The target was a DUF2849 domain-containing protein from Nisaea.

Target sequence: MKEKNQVMTANRLGDGAVVYLAEDDDWVLSLDAAEIAESEEEAIRLEERAGLAMKQQKVVGPYLFAVSVTGEYVAPISQREIIRAAGPTVGTDLPETTPLR

Starting binder sequence: SLLSFEQISELKNIVKQLMVDMFNKRLDEYLEILLENGGSALPEVPKEYRKFYRDFMRTFRRVMREIEELKFQ

Here is the predicted structure of the unmutated complex.
């Protein structure tokens, strides 16, 4: 079953947001825009780029996870990563938050 | 100042890693609770997770600011 489709994820340094490695060493909030490694060689390249991003203090805690690709849709195989990818809002502008104490 | 640039940077890196590890560990614990309550695959992300994630991001930013303030004392 496993297609060896993997995505690199981490948490962004500035705000702790869950992000995904995309083209040109960009880190994006949406899994839909993430670069997908389709082979072990490509996955190693994502690991190398994530390692550099860590050294450059762009992200923290990088790791690869498996995805399923159906046409243009990308979905994590595990429920953990599905939930993690959902973000802090329900697909609208962020609601006003209470100031931290 | 009591802390150098290098010391502040090292502290921030340690704290960032600990906070991210805690965030991801709490995600795992959340899933364990869902499975315990008879859940399997969920069609929607629970509101409790979204609140946890928002609170995490706010706390992350606050802690980083507080650490930066140490180099000015």

All structures and effects on binding described here came from computation, not from measurement.

The first candidate carried L27V, in the binder's first helix, where Leu27 lay against Arg80, Ile83 and Arg84 on a target helix. Predicted affinity rose, and this design became the template, the best so far and the basis for further mutations. Val27 touched only target Ile83. Since its contacts shrank, the benefit may have come from a shorter side chain fitting more easily against that helix.

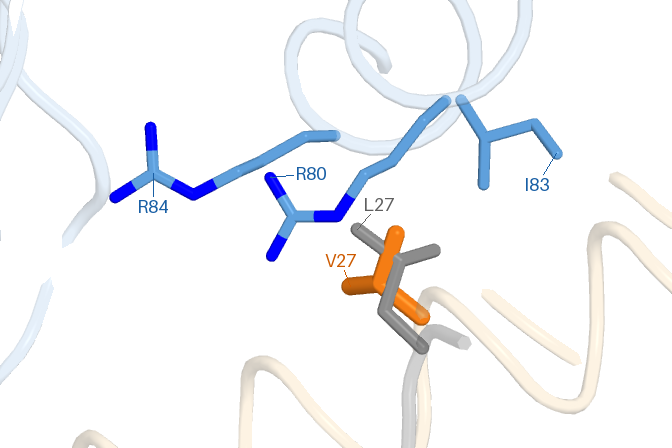
L27V with target Arg80, Ile83 and Arg84, showing the old side chain in gray, the new one in orange and target residues in blue. These views use one predicted model apiece and draw its polar contacts as dashes; the text follows the consensus of the predictions, so the two can differ.

F23L altered a first-helix phenylalanine that rested on Val18, in a target strand. Predicted affinity fell sharply, and the template kept Phe23. The binder could not be placed reliably, so there were no new contacts to read. Leucine is also hydrophobic, which suggested that the size or flat shape of the ring mattered.

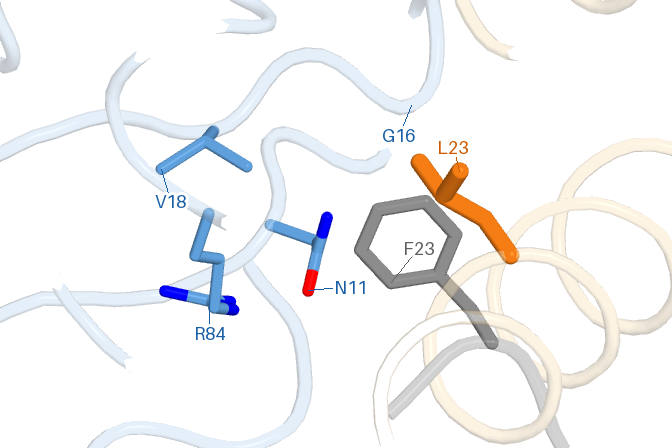
F23L beside target Asn11, Gly16, Val18 and Arg84.

In the binder's second helix, M57L replaced a methionine that touched target Asp15, Ala17 and Pro88. Predicted affinity was about the same, and the mutation was not kept. Leu57 met target Gly16 and Ala17, while binder Arg50 and Arg54 lost their packing against target Pro88, and binder Arg61 parted from target Asp15. This patch apparently tolerated some rearrangement around a different hydrophobic residue.

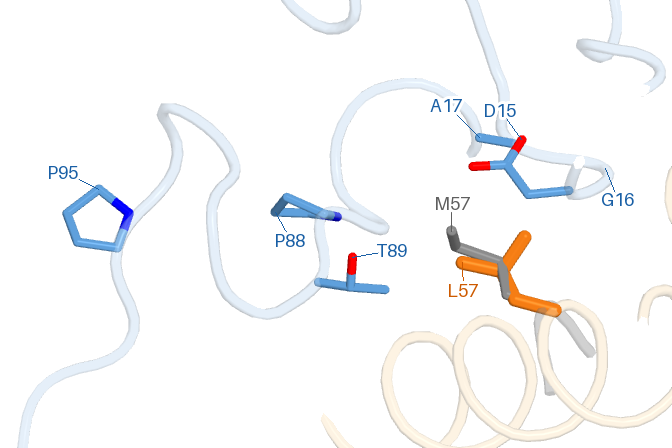
M57L among target Asp15, Gly16, Ala17 and Pro88.

The next candidate combined Q17Y+Y53Q. Binder Gln17 only grazed target Val60 and Gly61, whereas binder Tyr53 lay against target Ala17, Val18, Gly87 and Pro88 and hydrogen-bonded to the Val18 backbone. A large fall in predicted affinity ruled the pair out. Tyr17 contacted target Val60, but Gln53 retained only Gly87, and binder Arg50 lost its hydrogen bond to that glycine's backbone. Removing a ring that bridged a target strand and loop was the likelier cause, although neither mutation was tested alone.

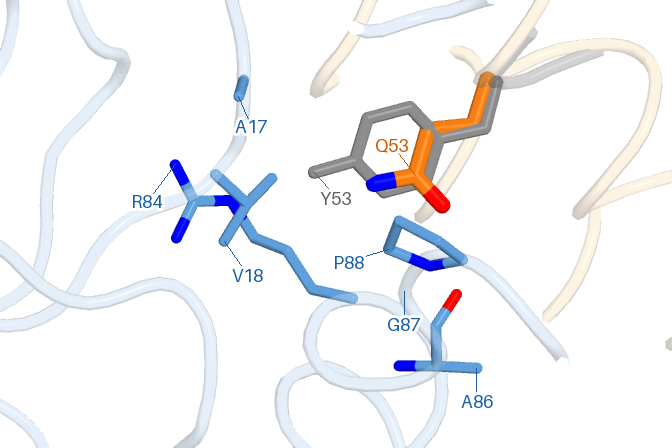
Y53Q with target Ala17, Val18, Gly87 and Pro88.

N24W+Y49F changed both binder helices: Asn24 had hydrogen-bonded to target Arg84, and Tyr49 had leaned on target Ile83. Predicted affinity fell far below the template's, and both mutations were dropped. No dependable bound structure emerged. Replacing a small polar partner of arginine with bulky tryptophan seemed more disruptive than removing a hydroxyl, but the two effects could not be separated.

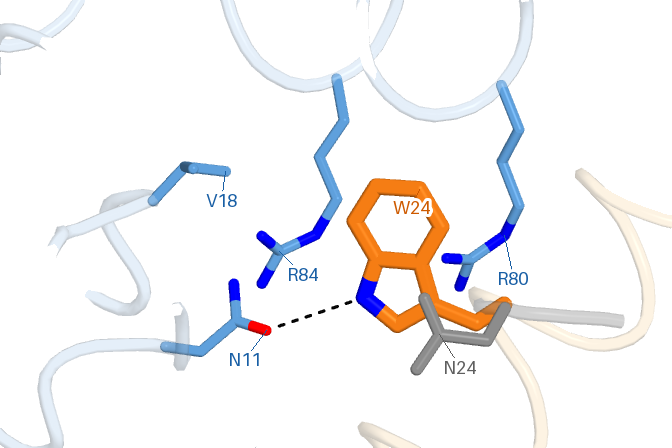
N24W near target Asn11, Val18, Arg80 and Arg84.

In L31V+F56L, the binder residues replaced were Leu31, which contacted target Gln79, Arg80 and Ile83, and Phe56, which covered target Gly16. The result was a steep fall in predicted affinity, and the template stood. The binder's position was too uncertain to assign contacts. Glycine leaves backbone exposed for a flat ring to cover, and valine favors helices less than leucine does, so either mutation could have contributed.

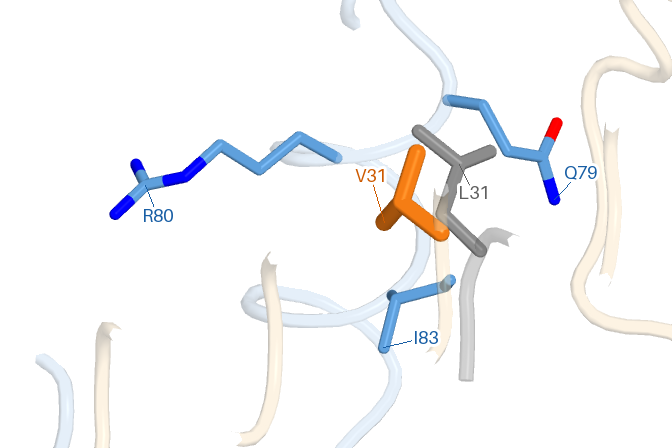
L31V facing target Gln79, Arg80 and Ile83.

L31A changed the same binder leucine on its own, at its contact with target Gln79, Arg80 and Ile83. Predicted affinity rose, and L31A joined L27V in the template. Ala31 still touched target Gln79 and Arg80 but no longer Ile83, while binder Asn24 and Val27 gained packing against Arg80. A small, helix-favoring residue probably let this stretch settle more snugly on the target.

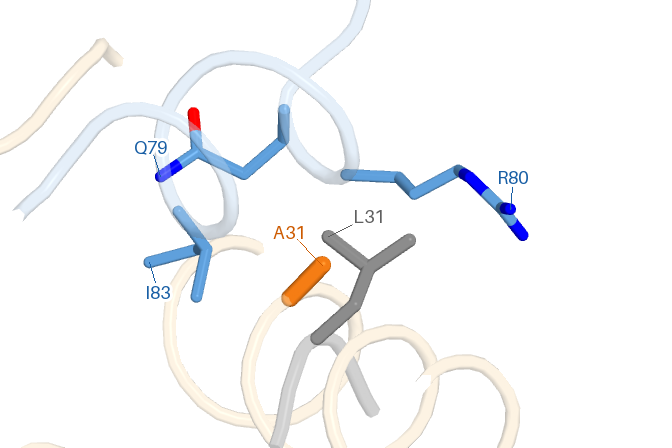
L31A with target Gln79, Arg80 and Ile83.

S9D put a negative charge near the start of the binder's first helix, where Ser9 had no lasting contact with the target. There was no real change in predicted affinity, so serine stayed. Asp9 also remained unengaged, which likely explained the result. Binder Lys16 meanwhile traded a hydrogen bond to target Gln57 for contact with target Val60.

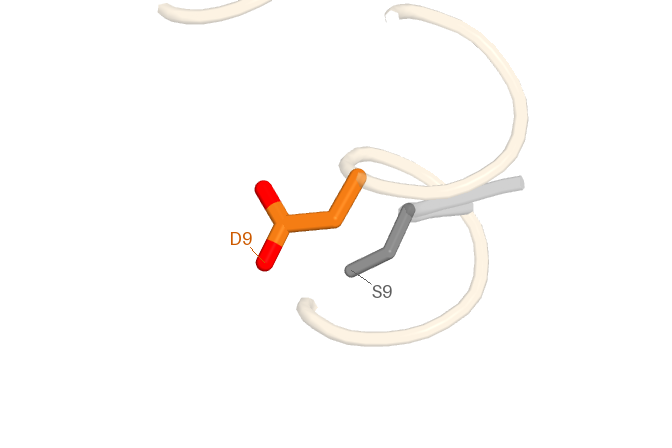
S9D, with the old binder laid onto the new pose and no target residue close enough to draw.

A31W placed tryptophan where the template's alanine touched target Gln79 and Arg80. Predicted affinity fell heavily, and alanine was retained. Trp31 reached both residues and also target Ile83, while binder Asn24 exchanged its packing against target Arg80 for a hydrogen bond involving backbone. As with leucine at this position, touching more of the target did not help, plausibly because the bulk hindered a close fit between the helices.

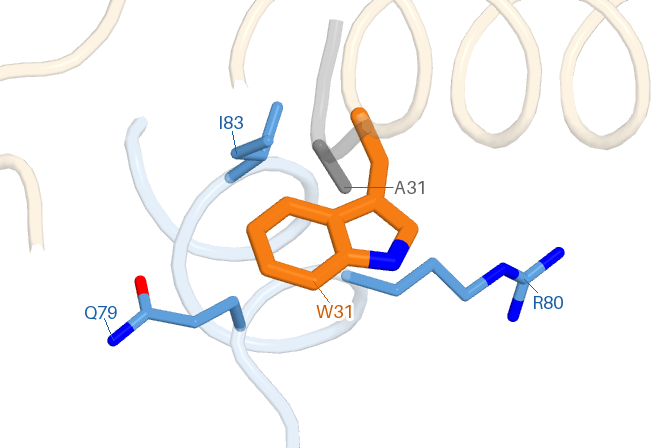
A31W against target Gln79, Arg80 and Ile83.

F23I returned to the binder ring that sat on target Val18. This candidate was discarded after a large fall in predicted affinity. Like the leucine variant, it yielded no trustworthy arrangement of the two proteins. Two aliphatic replacements had now behaved alike, strengthening the inference that the site needed phenylalanine's broad aromatic face.

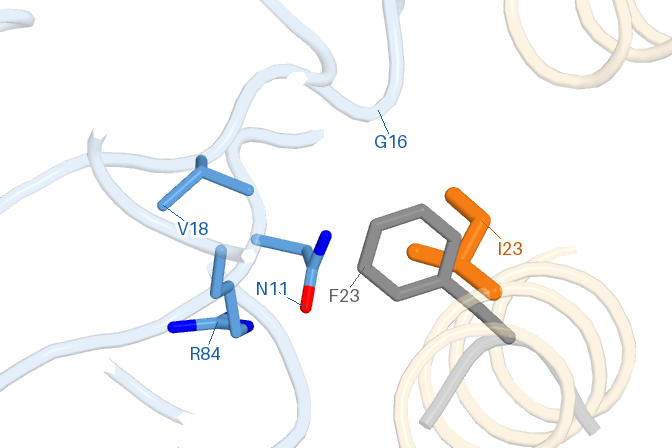
F23I beside target Asn11, Gly16, Val18 and Arg84.

K16A shortened a first-helix lysine that touched target Leu13 and hydrogen-bonded to target Gln57. With it predicted affinity rose, and the template now carried K16A+L27V+L31A. Binder Ala16 and Gln17 both settled against target Val60. Binder Ser9 also gained a backbone-mediated hydrogen bond with target Gln57, and binder Phe60 reached target Gly14. Removing the long, charged chain may have let this end of the binder approach the target loops.

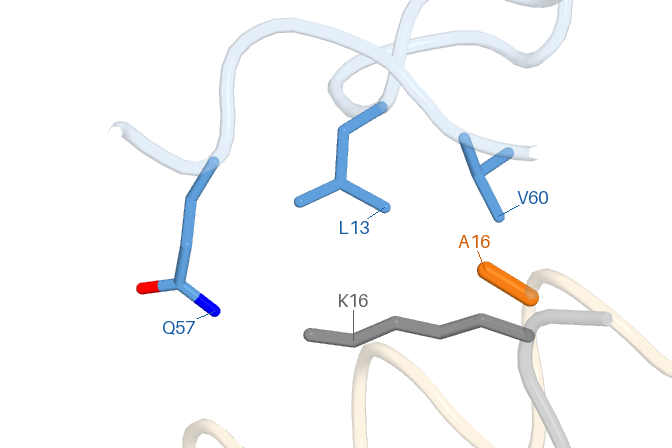
K16A with target Leu13, Gln57 and Val60.

R50K kept the positive charge of a second-helix arginine that ran along target Pro88, Thr89 and Val90 and hydrogen-bonded to the backbones of Gly87 and Thr89. Predicted affinity held level, and arginine remained. Lys50 gave up those contacts and formed a salt bridge with target Asp93, which may have offset the loss.

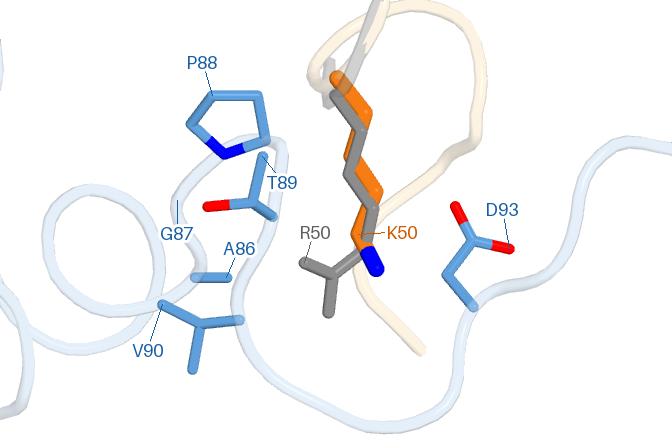
R50K alongside target Gly87, Pro88, Thr89, Val90 and Asp93.

L34K+R61M altered binder Leu34, which contacted target Gln79 and Ile83, and binder Arg61, which lay against target Asp15. The pair left predicted affinity essentially unchanged and was not adopted. Lys34 kept only Gln79, Met61 still met Asp15, and binder Phe60 lost target Gly14. Arg61 had formed no salt bridge, so its charge may have mattered little, though opposing effects of the two mutations remained possible.

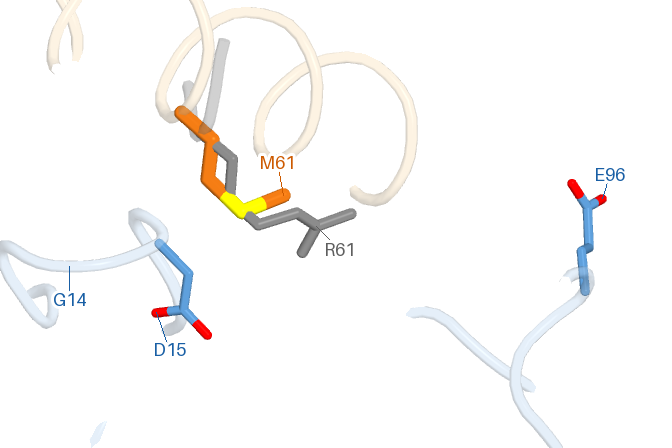
R61M near target Gly14, Asp15 and Glu96.

With R54K, lysine replaced a second-helix arginine that rested on target Pro88 and hydrogen-bonded to its backbone. Predicted affinity hardly moved, leaving the template as it was. Lys54 touched the proline without the hydrogen bond, while binder Leu34 and Phe60 lost target Gln79 and Gly14, respectively. The bond probably added little, as is common where water competes for the same groups.

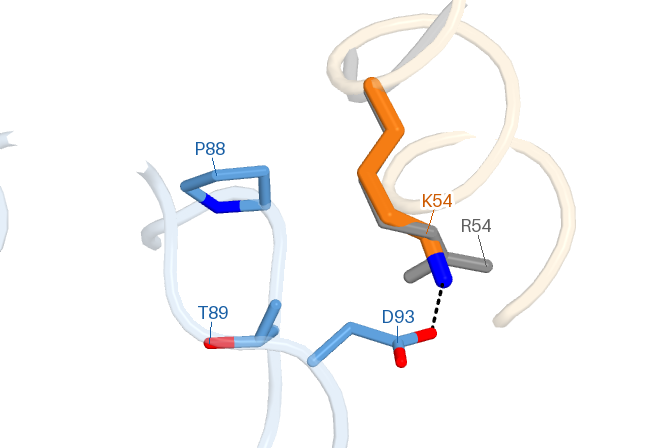
R54K with target Pro88, Thr89 and Asp93.

Y49V replaced a second-helix tyrosine that, in this template, both contacted target Ile83 and hydrogen-bonded to its backbone. The candidate roughly matched the template in predicted affinity and was set aside. Val49 only brushed Ile83, and binder Ser9, Val27 and Ala31 lost their respective links to target Gln57, Arg84 and Arg80. The contacts did not explain why these losses cost so little.

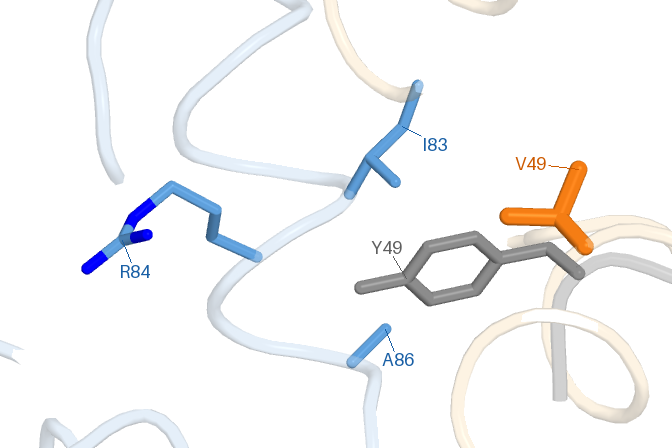
Y49V beside target Ile83, Arg84 and Ala86.

D28M removed the charge from binder Asp28, which lay against target Arg80 and formed a salt bridge with it. No clear shift in predicted affinity followed, and aspartate stayed. Met28 still ran alongside the arginine, while binder Phe60 lost target Gly14. Nonpolar contact with the arginine's long side chain may have stood in for the ion pair.

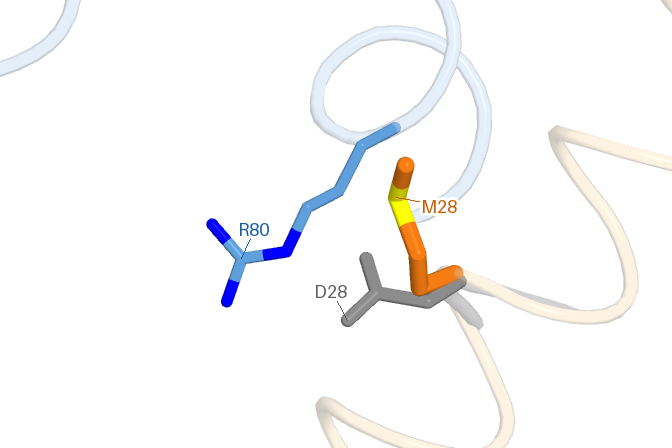
D28M facing target Arg80.

Y30W enlarged a first-helix ring that made only glancing contact with target Ile83. Predicted affinity stayed about level, and the mutation was not carried forward. Trp30 remained just as peripheral. Binder Pro46 and Tyr49 gained target Ile83 and Ala86, respectively, while binder Val27 and Leu35 lost target Arg84 and Gln79, shifts that may have canceled out.

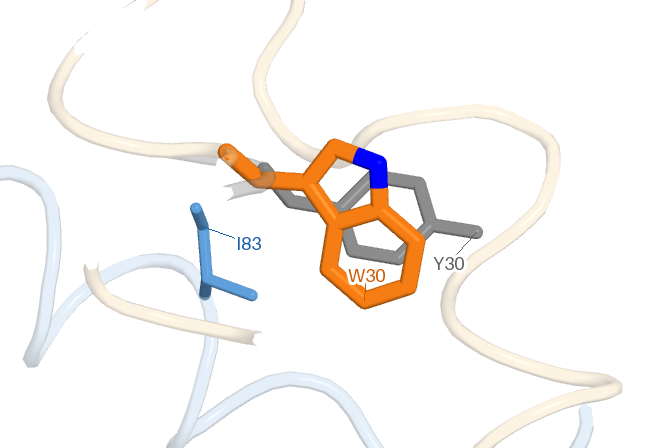
Y30W near target Ile83.

L34V+P46L changed binder Leu34, which touched target Gln79 and Ile83, and binder Pro46, which sat early in the second helix without a consistent target partner. Predicted affinity rose, and both mutations entered the template. Val34 kept only Gln79, while Leu46 lay against target Ile83 and Ala86. The hydrogen bond from binder Tyr49 moved from the backbone of target Ile83 to that of Arg84. Binder Val45 lost target Ala86, and binder Arg50 lost its hydrogen bond to target Thr89. The new hydrophobic contact at Leu46 was a plausible source of the gain, but neither mutation was isolated.

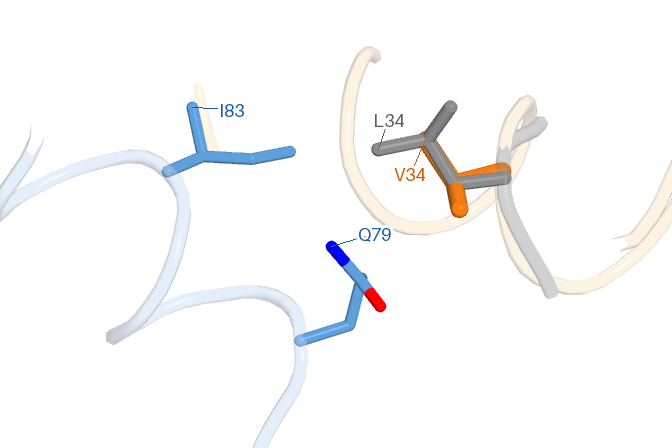
L34V with target Gln79 and Ile83.

That candidate was the best overall, carrying K16A+L27V+L31A+L34V+P46L, with predicted affinity far above that of the starting binder.

Final binder sequence: SLLSFEQISELKNIVAQLMVDMFNKRVDEYAEIVLENGGSALPEVLKEYRKFYRDFMRTFRRVMREIEELKFQ

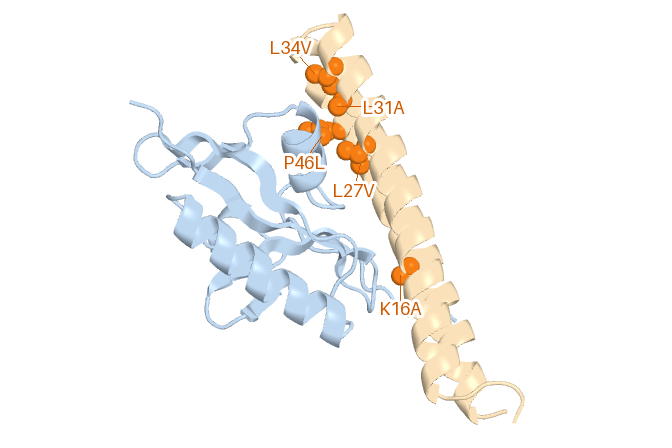
The whole final complex, with the target in pale blue, the binder in pale orange and side chains that differ from the start as orange spheres.

The predictions favored a binder with aromatic rings over the target's Leu13 to Val18 stretch and compact side chains along much of the first helix. Binder Phe23, on target Val18, was the clearest requirement. Binder Tyr53 and Phe56 also appeared worth keeping, though that evidence came from paired mutations, and binder Phe60 covered the adjoining loop but was never varied. Alanine was preferred at binder position 16, against target Val60, as were valine at 27 and alanine at 31, against the target helix spanning Gln79 to Arg84. Binder Val34 and Leu46 were favored together, with the leucine covering target Ile83 and Ala86.

Binder positions 9, 28, 30, 49, 50, 54, 57 and 61 accepted the replacements tried with little predicted effect, even where a hydrogen bond or salt bridge disappeared. The predictions argued against leucine or isoleucine at binder position 23 and tryptophan at 31, and against the pairs Q17Y+Y53Q, N24W+Y49F and L31V+F56L, leaving the small, polar Asn24 as the safer partner for target Arg84.